Target, the CRISPR type III-B module-associated protein Cmr5: MTQLNLDQLAARYAQKIVEKGKADIENPVTKALGVLQEQGVYACILYLLANKHDNILKPLYQLVGELPGFRGNEKMPDEKIDSKEMLKFYGDCVCSDLDTLLLVKELYEQTLIYARYGAKAAGK

Starting minibinder, 80 residues: SRIEVAIAQARRLFRLLPVISEGNPDDYLFIATRLLRRALGPNARDAIREFRRRLRRAVEAGGSVDTIIEIFEEVIRRAQ

Backbone model:
């Protein structure tokens, strides 16, 4: 089975966000994208946790797990949403390394852009 | 400048791609497309096309990550 590239992963996980989203998912996706662009990855995760947007947060978390170099990292938390463990993961494993942070920011931005368009197309 | 920021980001990200995402040529294009659009705005279209063309040739010739970085630098500087 062929490994998905970053663009395919972004599109696939954007579809997951739209599928799990309730009516009006476009609004929180748009807001999360704005926070990501202006304040970075950690702030975006804080926004999603604070506003209980698990239907956006969980796909974004799962997306990082698809990266081959990242899959062997035993520090990834259980998919259950525990704010404390989730913030520790992003702080320790993503934001602590500038190269990883830059990559995740680019990947998440594209994913949320696709999700915004997908939500518009689905009437959400 | 936006050009120099994009070049610095390309250097970091292109070197990371073999480590974290297996270095698929499409991943260099994914990153380059985003960086060129950010740096060049509506004028990025021709730069993206040129990068894609030169990337394909470099990959077919067995070019290194350093070659891909050089291509990005040349493309973005010529487009400004």
């Amino acid at each position: 089975m062929t490994q998905l590239n970053l663009d395919q992963l972004a599109a696939r996980y954007a579809q997951k966000i739209v599928e799990k989203g309730k009516a009006d998912i476009e609004n929180p996706v748009t807001k999360a994208l704005g926070v990501l662009q202006e304040q970075g990855v950690y702030a975006c995760i804080l926004y999603l946790l604070a506003n209980k947007h698990d239907n956006i947060l969980k796909p974004l978390y799962q997306l990082v797990g698809e990266l081959p170099g990242f899959r062997g990292n035993e520090k990834m938390p259980d998919e259950k949403i525990d704010s404390k463990e989730m913030l520790k993961f992003y702080g320790d494993c993503v934001c602590s390394d500038l190269d990883t942070l830059l990559l995740v920011k680019e990947l998440y931005e594209q994913t949320l852009i696709y999700a915004r368009y997908g939500a518009k197309a689905a009437g959400k | 400048s936006r050009i120099e920021v994009a070049i610095a980001q390309a250097r970091r990200l292109f070197r990371l791609l073999p480590v974290i995402s297996e270095g698929n040529p499409d991943d260099y294009l994914f990153i380059a497309t985003r960086l060129l659009r950010r740096a060049l705005g509506p004028n990025a279209r021709d730069a993206i096309r040129e990068f894609r063309r030169r990337l394909r040739r470099a990959v077919e010739a067995g070019g290194s990550v350093d070659t891909i970085i050089e291509i990005f630098e040349e493309v973005i500087r010529r487009a400004q």

The site on Cmr5 is mostly helical. Target leucines L6, L102, L103 and L107 offer a hydrophobic surface, accompanied by the acidic D99, E106 and E109, and the binder meets it mainly through helices 1 and 2. Every structure and binding outcome here comes from computation, with nothing measured. Below, residues belong to the binder unless attributed to the target, and the parent sequence is the best design so far.

## Mutant 1: L13N, D27Y

With L13N and D27Y, predicted affinity falls sharply. In the parent sequence, L13 on helix 1 rests against target L102 and L103, while D27 on helix 2 hydrogen-bonds to the target's L6 backbone. The mutant has no reliable placement, and either swap could be responsible.

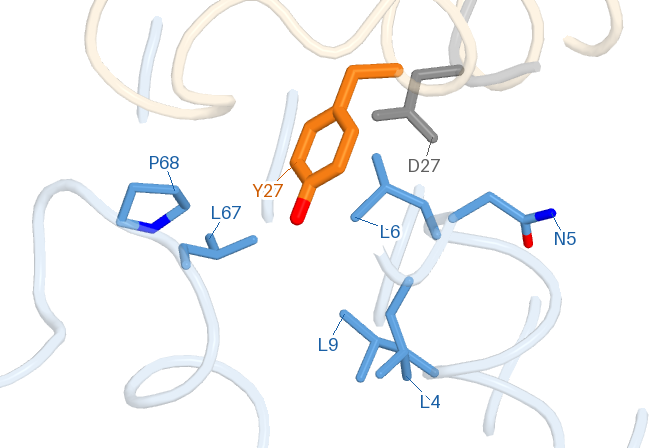
D27Y near target N5 and L6, with the old side chain gray, the new one orange and target residues blue. The close-ups each come from a single predicted structure, whose polar contacts are dashed; some don't hold up in repeat predictions, and the text doesn't count them.

## Mutant 2: L13Y, F30W

L13Y with F30W is predicted to diminish binding greatly. W30 keeps the phenylalanine's contacts with target L6, D7, L107 and Q110, and both new rings add hydrogen bonds. However, I31 leaves target E106 and R34 stops packing against target E109, suggesting that the bulk displaces helix 2.

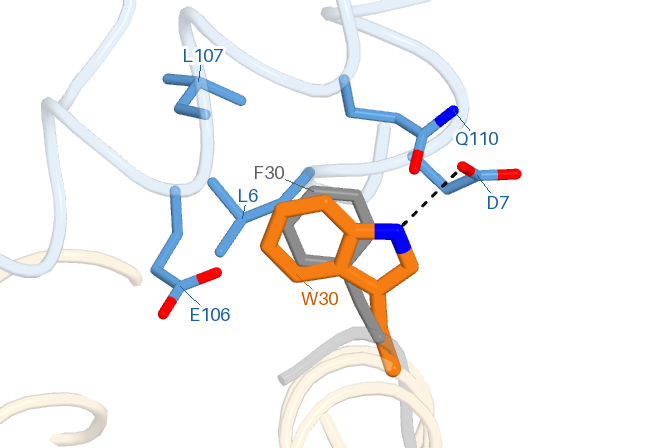
F30W among target L6, D7, L107 and Q110.

## Mutant 3: F30M, L35V

The swaps F30M and L35V make the modelled interface deteriorate. Methionine reaches target L6 and Q110 but loses D7 and L107, probably covering this surface less well than a flat ring. L35 was only grazing the target.

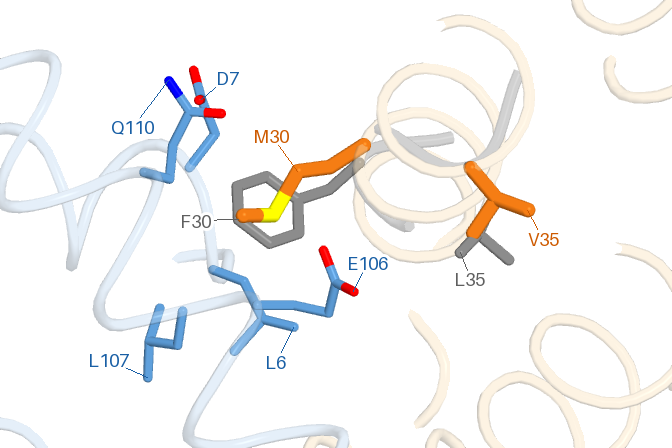
F30M and L35V with target L6, E106 and Q110.

## Mutant 4: R12S, L17F

Pairing R12S with L17F on helix 1 makes predicted affinity fall steeply. Serine hydrogen-bonds to target D99 but gives up arginine's salt bridge and its packing against target L98 and L102. The fuller contact of F17 with target L4, L6 and L103 does not rescue the pair.

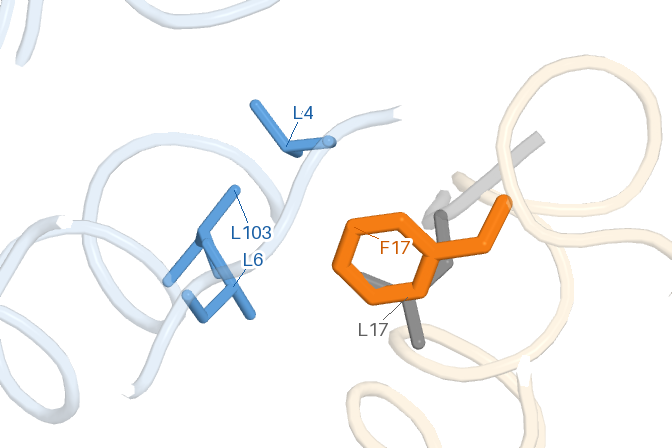
L17F beside target L4, L6 and L103.

## Mutant 5: F30Y, R34E

F30Y and R34E together are predicted to diminish binding severely. No dependable complex emerges. R34 on helix 2 had formed salt bridges with target E106 and E109, so repulsion of the new glutamate is a likely cause, though the tyrosine may contribute.

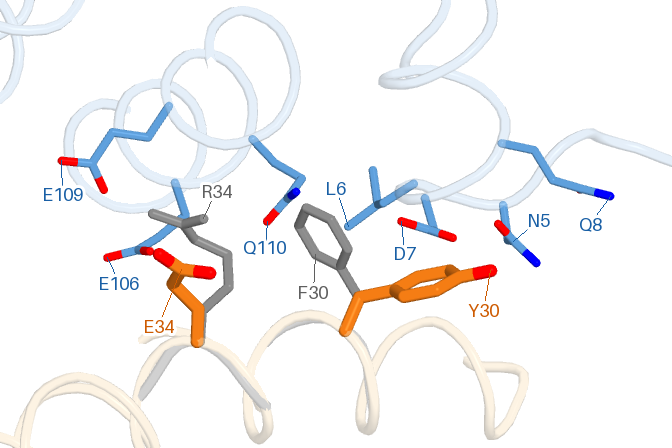
F30Y and R34E laid onto the parent sequence's pose, near target L6, E106 and E109.

## Mutant 6: V19Q, D26N

After V19Q and D26N, predicted affinity is essentially unchanged, and the parent sequence stays. V19 was peripheral. N26 loses the aspartate's hydrogen bond to target N5, perhaps offset by new contacts from I20, S21 and N24 to target L4.

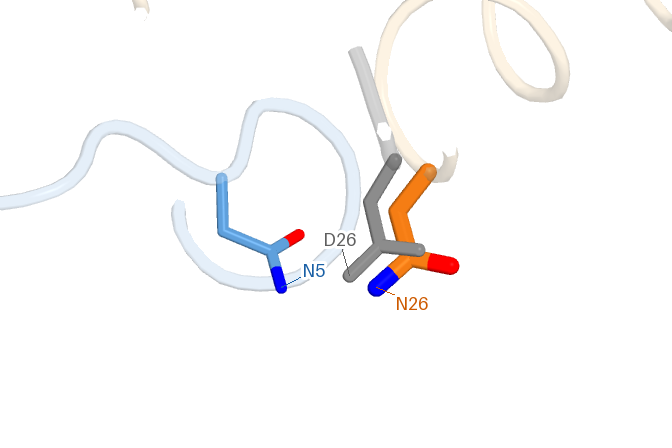
D26N next to target N5.

## Mutant 7: E22Q, F30I

With E22Q and F30I, the modelled interface deteriorates badly. Loop residue 22 trades target P68 for Q3. The branched I30 misses target L107 and Q110, and R34 loses its hydrogen bond to the target's E106 backbone, so the ring may help seat helix 2.

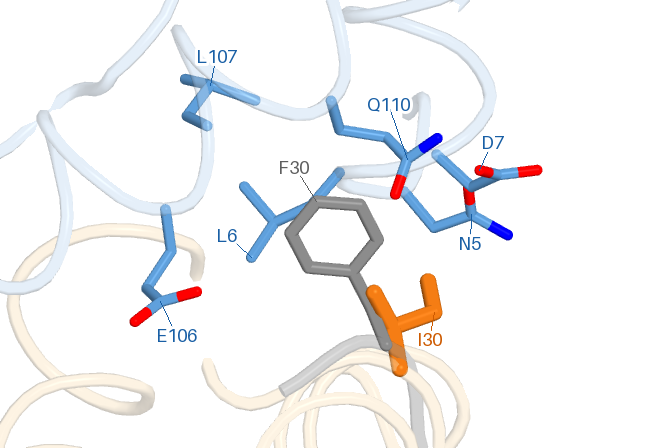
F30I among target L6, D7, L107 and Q110.

## Mutant 8: I20F, D26I

I20F plus D26I is predicted to diminish binding. On helix 1, F20 retains target L67 but loses target L103 and the backbone hydrogen bond to target G69. I26 still touches target N5, although its nonpolar side chain cannot hydrogen-bond.

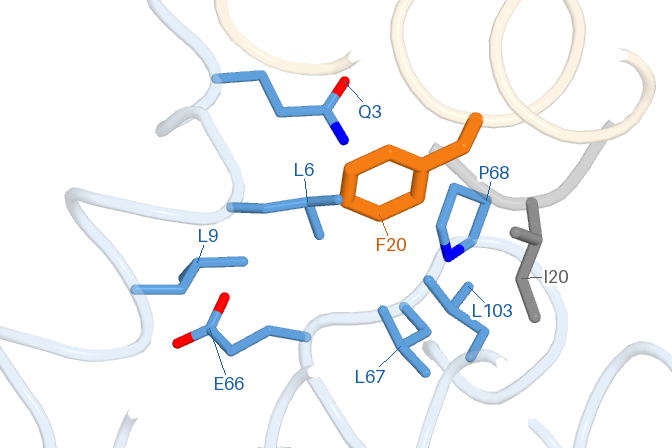
I20F near target L67, P68 and L103.

## Mutant 9: E22L, D27L

Under E22L and D27L, predicted affinity falls a long way. The binder cannot be placed with confidence. E22 had leaned on target P68, and leucine at 27 has no polar group to replace the aspartate's bond to the target backbone, a plausible cost.

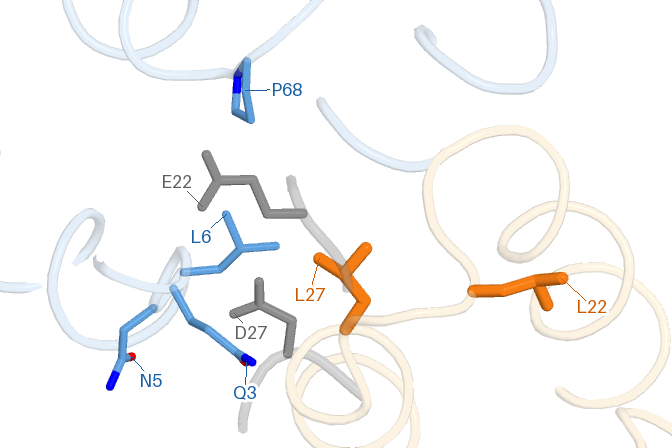
D27L and E22L with target N5, L6 and P68.

## Mutant 10: R12H, S21L

Combining R12H and S21L makes the modelled interface deteriorate. Histidine, shorter and mostly neutral, hydrogen-bonds to target D99 without the salt bridge or the reach to target L98 and L102. Loop residue L21 gains target L6, while I20 loses target L103.

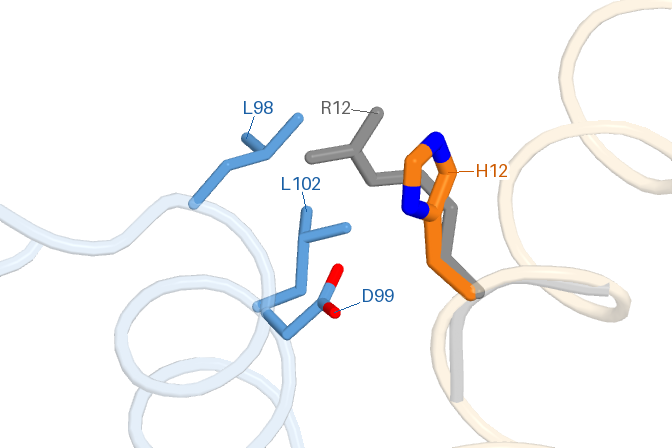
R12H beside target L98, D99 and L102.

## Mutant 11: E22Q, R34Q

E22Q with R34Q is predicted to diminish binding drastically. The mutant's position on Cmr5 is uncertain. Glutamine cannot form salt bridges with target E106 and E109, which hints that position 34 needs positive charge, although that swap is not isolated.

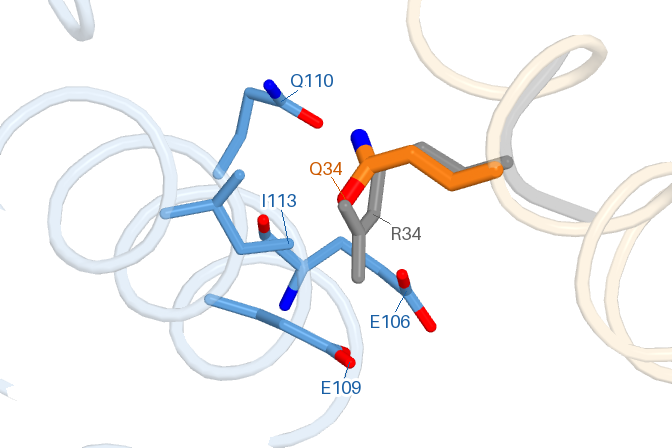
R34Q near target E106, E109 and Q110.

## Mutant 12: Q9V, T67E

With Q9V and T67E, predicted affinity rises, and both swaps enter the parent sequence. Position 9 on helix 1 only brushes target L102 before and after, and position 67 on helix 4 has no persistent target contact. The contacts do not explain the gain.

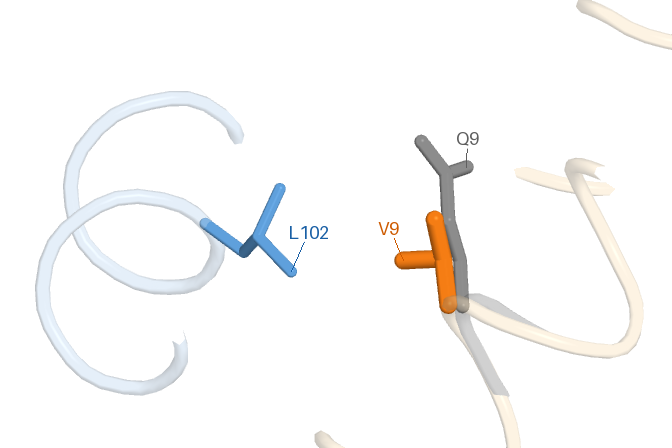
Q9V beside target L102.

## Mutant 13: F30V, I31W

Introducing F30V and I31W makes predicted affinity fall heavily. No trustworthy arrangement is found. Valine is probably too short to span the surface F30 covered, and tryptophan may crowd the spot where I31 met target E106.

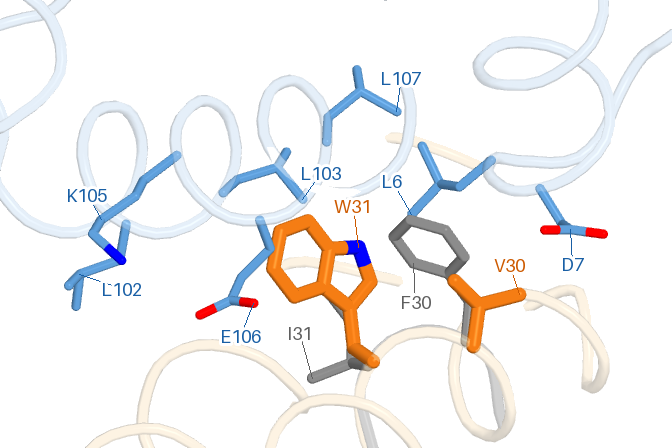
F30V and I31W laid onto the parent sequence's pose, near target L6, E106 and L107.

## Mutant 14: V9W, L35Y

After V9W and L35Y, the modelled interface deteriorates greatly. Both marginal positions gain contact, W9 with target L102 and Y35 with target E106. Yet R34 loses its bond to the target's E106 backbone, so the large rings may disturb the existing fit.

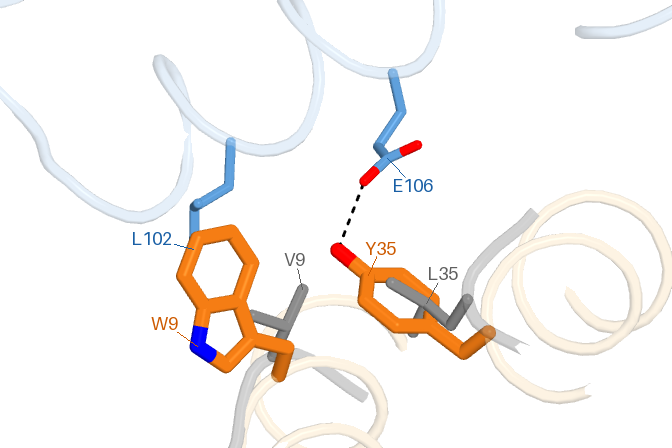
V9W and L35Y with target L102 and E106.

## Mutant 15: D26N, F30I

D26N and F30I are predicted to diminish binding strongly. N26 lets go of target N5, and I30 keeps only target D7 from the ring's broad footprint. Since D26N was tolerated in mutant 6, F30I is the likelier cause.

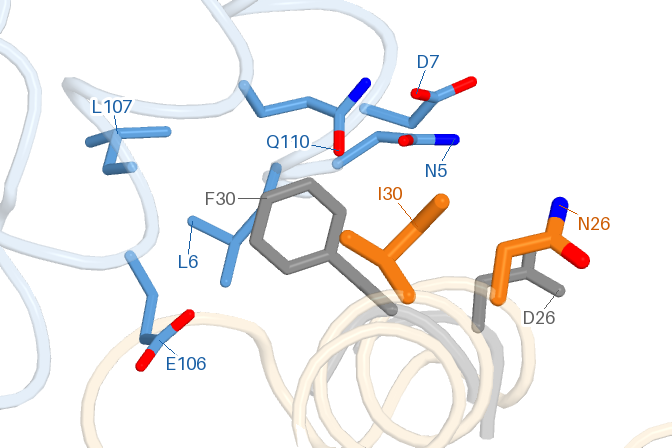
F30I and D26N near target N5, L6 and D7.

## Mutant 16: R12N, D27Y

When R12N accompanies D27Y, predicted affinity falls sharply. The binder again lacks a credible placement. Asparagine removes the charge that paired with target D99, and tyrosine may be too large for the aspartate's place against the target's L6 backbone.

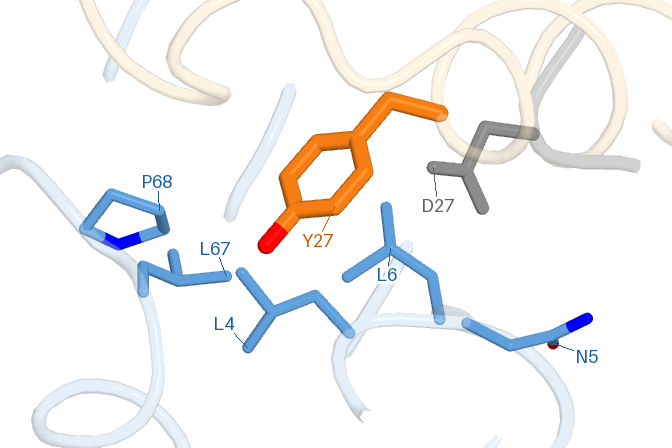
D27Y beside target L4, N5 and L6.

## Mutant 17: D27N, R38K

D27N with R38K is predicted to boost binding, and both swaps are carried forward. Asparagine can donate as well as accept hydrogen bonds, and N27 bonds to the target backbone at both L4 and L6. K38 on helix 2 preserves the salt bridges to target E106 and E109, and N24 gains target Q3. The added backbone bond is a plausible explanation, but neither swap is tested alone.

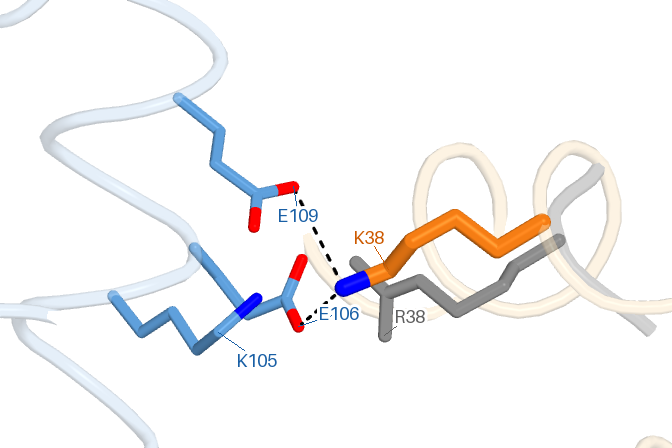
R38K near target K105, E106 and E109.

## Mutant 18: R12H, F30I

With R12H and F30I, the modelled interface deteriorates severely. H12 keeps target L98 and L102 this time, but has a hydrogen bond in place of the salt bridge to target D99. I30 loses target L6, L107 and Q110, and I31 parts from target E106.

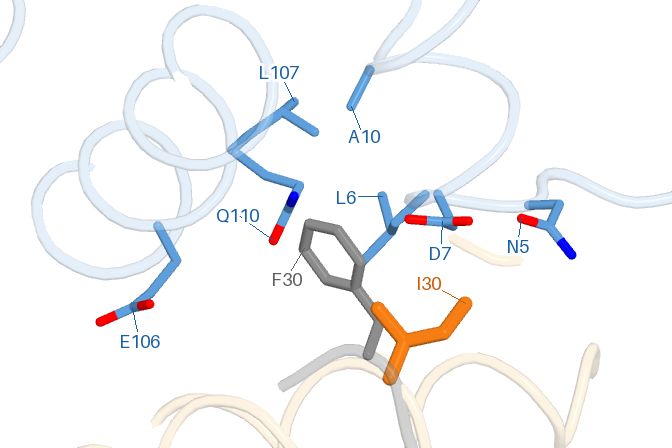
F30I among target L6, D7, L107 and Q110.

## The resulting design

The best design is mutant 17, which carries Q9V, D27N, R38K and T67E. Its modelled interface is confident, and its predicted affinity is far above that of the start.

Final sequence: SRIEVAIAVARRLFRLLPVISEGNPDNYLFIATRLLRKALGPNARDAIREFRRRLRRAVEAGGSVDEIIEIFEEVIRRAQ

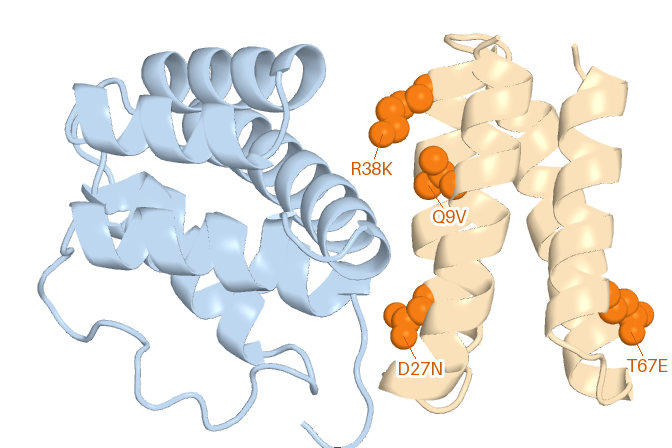
The whole final complex, with the target pale blue, the binder pale orange and side chains that differ from the start as orange spheres.

## What Cmr5 wants from a binder

Because swaps come in pairs, preferences at single positions are inferences. The predictions favor phenylalanine at 30, spanning target L6, D7, L107 and Q110, and leucines at 13 and 16 over target L103. At 27 they favor a small polar side chain that bonds to the target backbone, with asparagine in the best design. They also favor long, positive side chains facing the acids: arginine at 12 for target D99, and arginine at 34 with lysine or arginine at 38 for target E106 and E109.

Every mutant that replaces F30, removes the positive charge at 12 or 34, or puts leucine or tyrosine at 27 fares worse in the models. So does every mutant adding a large aromatic at 9, 13, 17, 20, 31 or 35, even when the ring makes new contacts.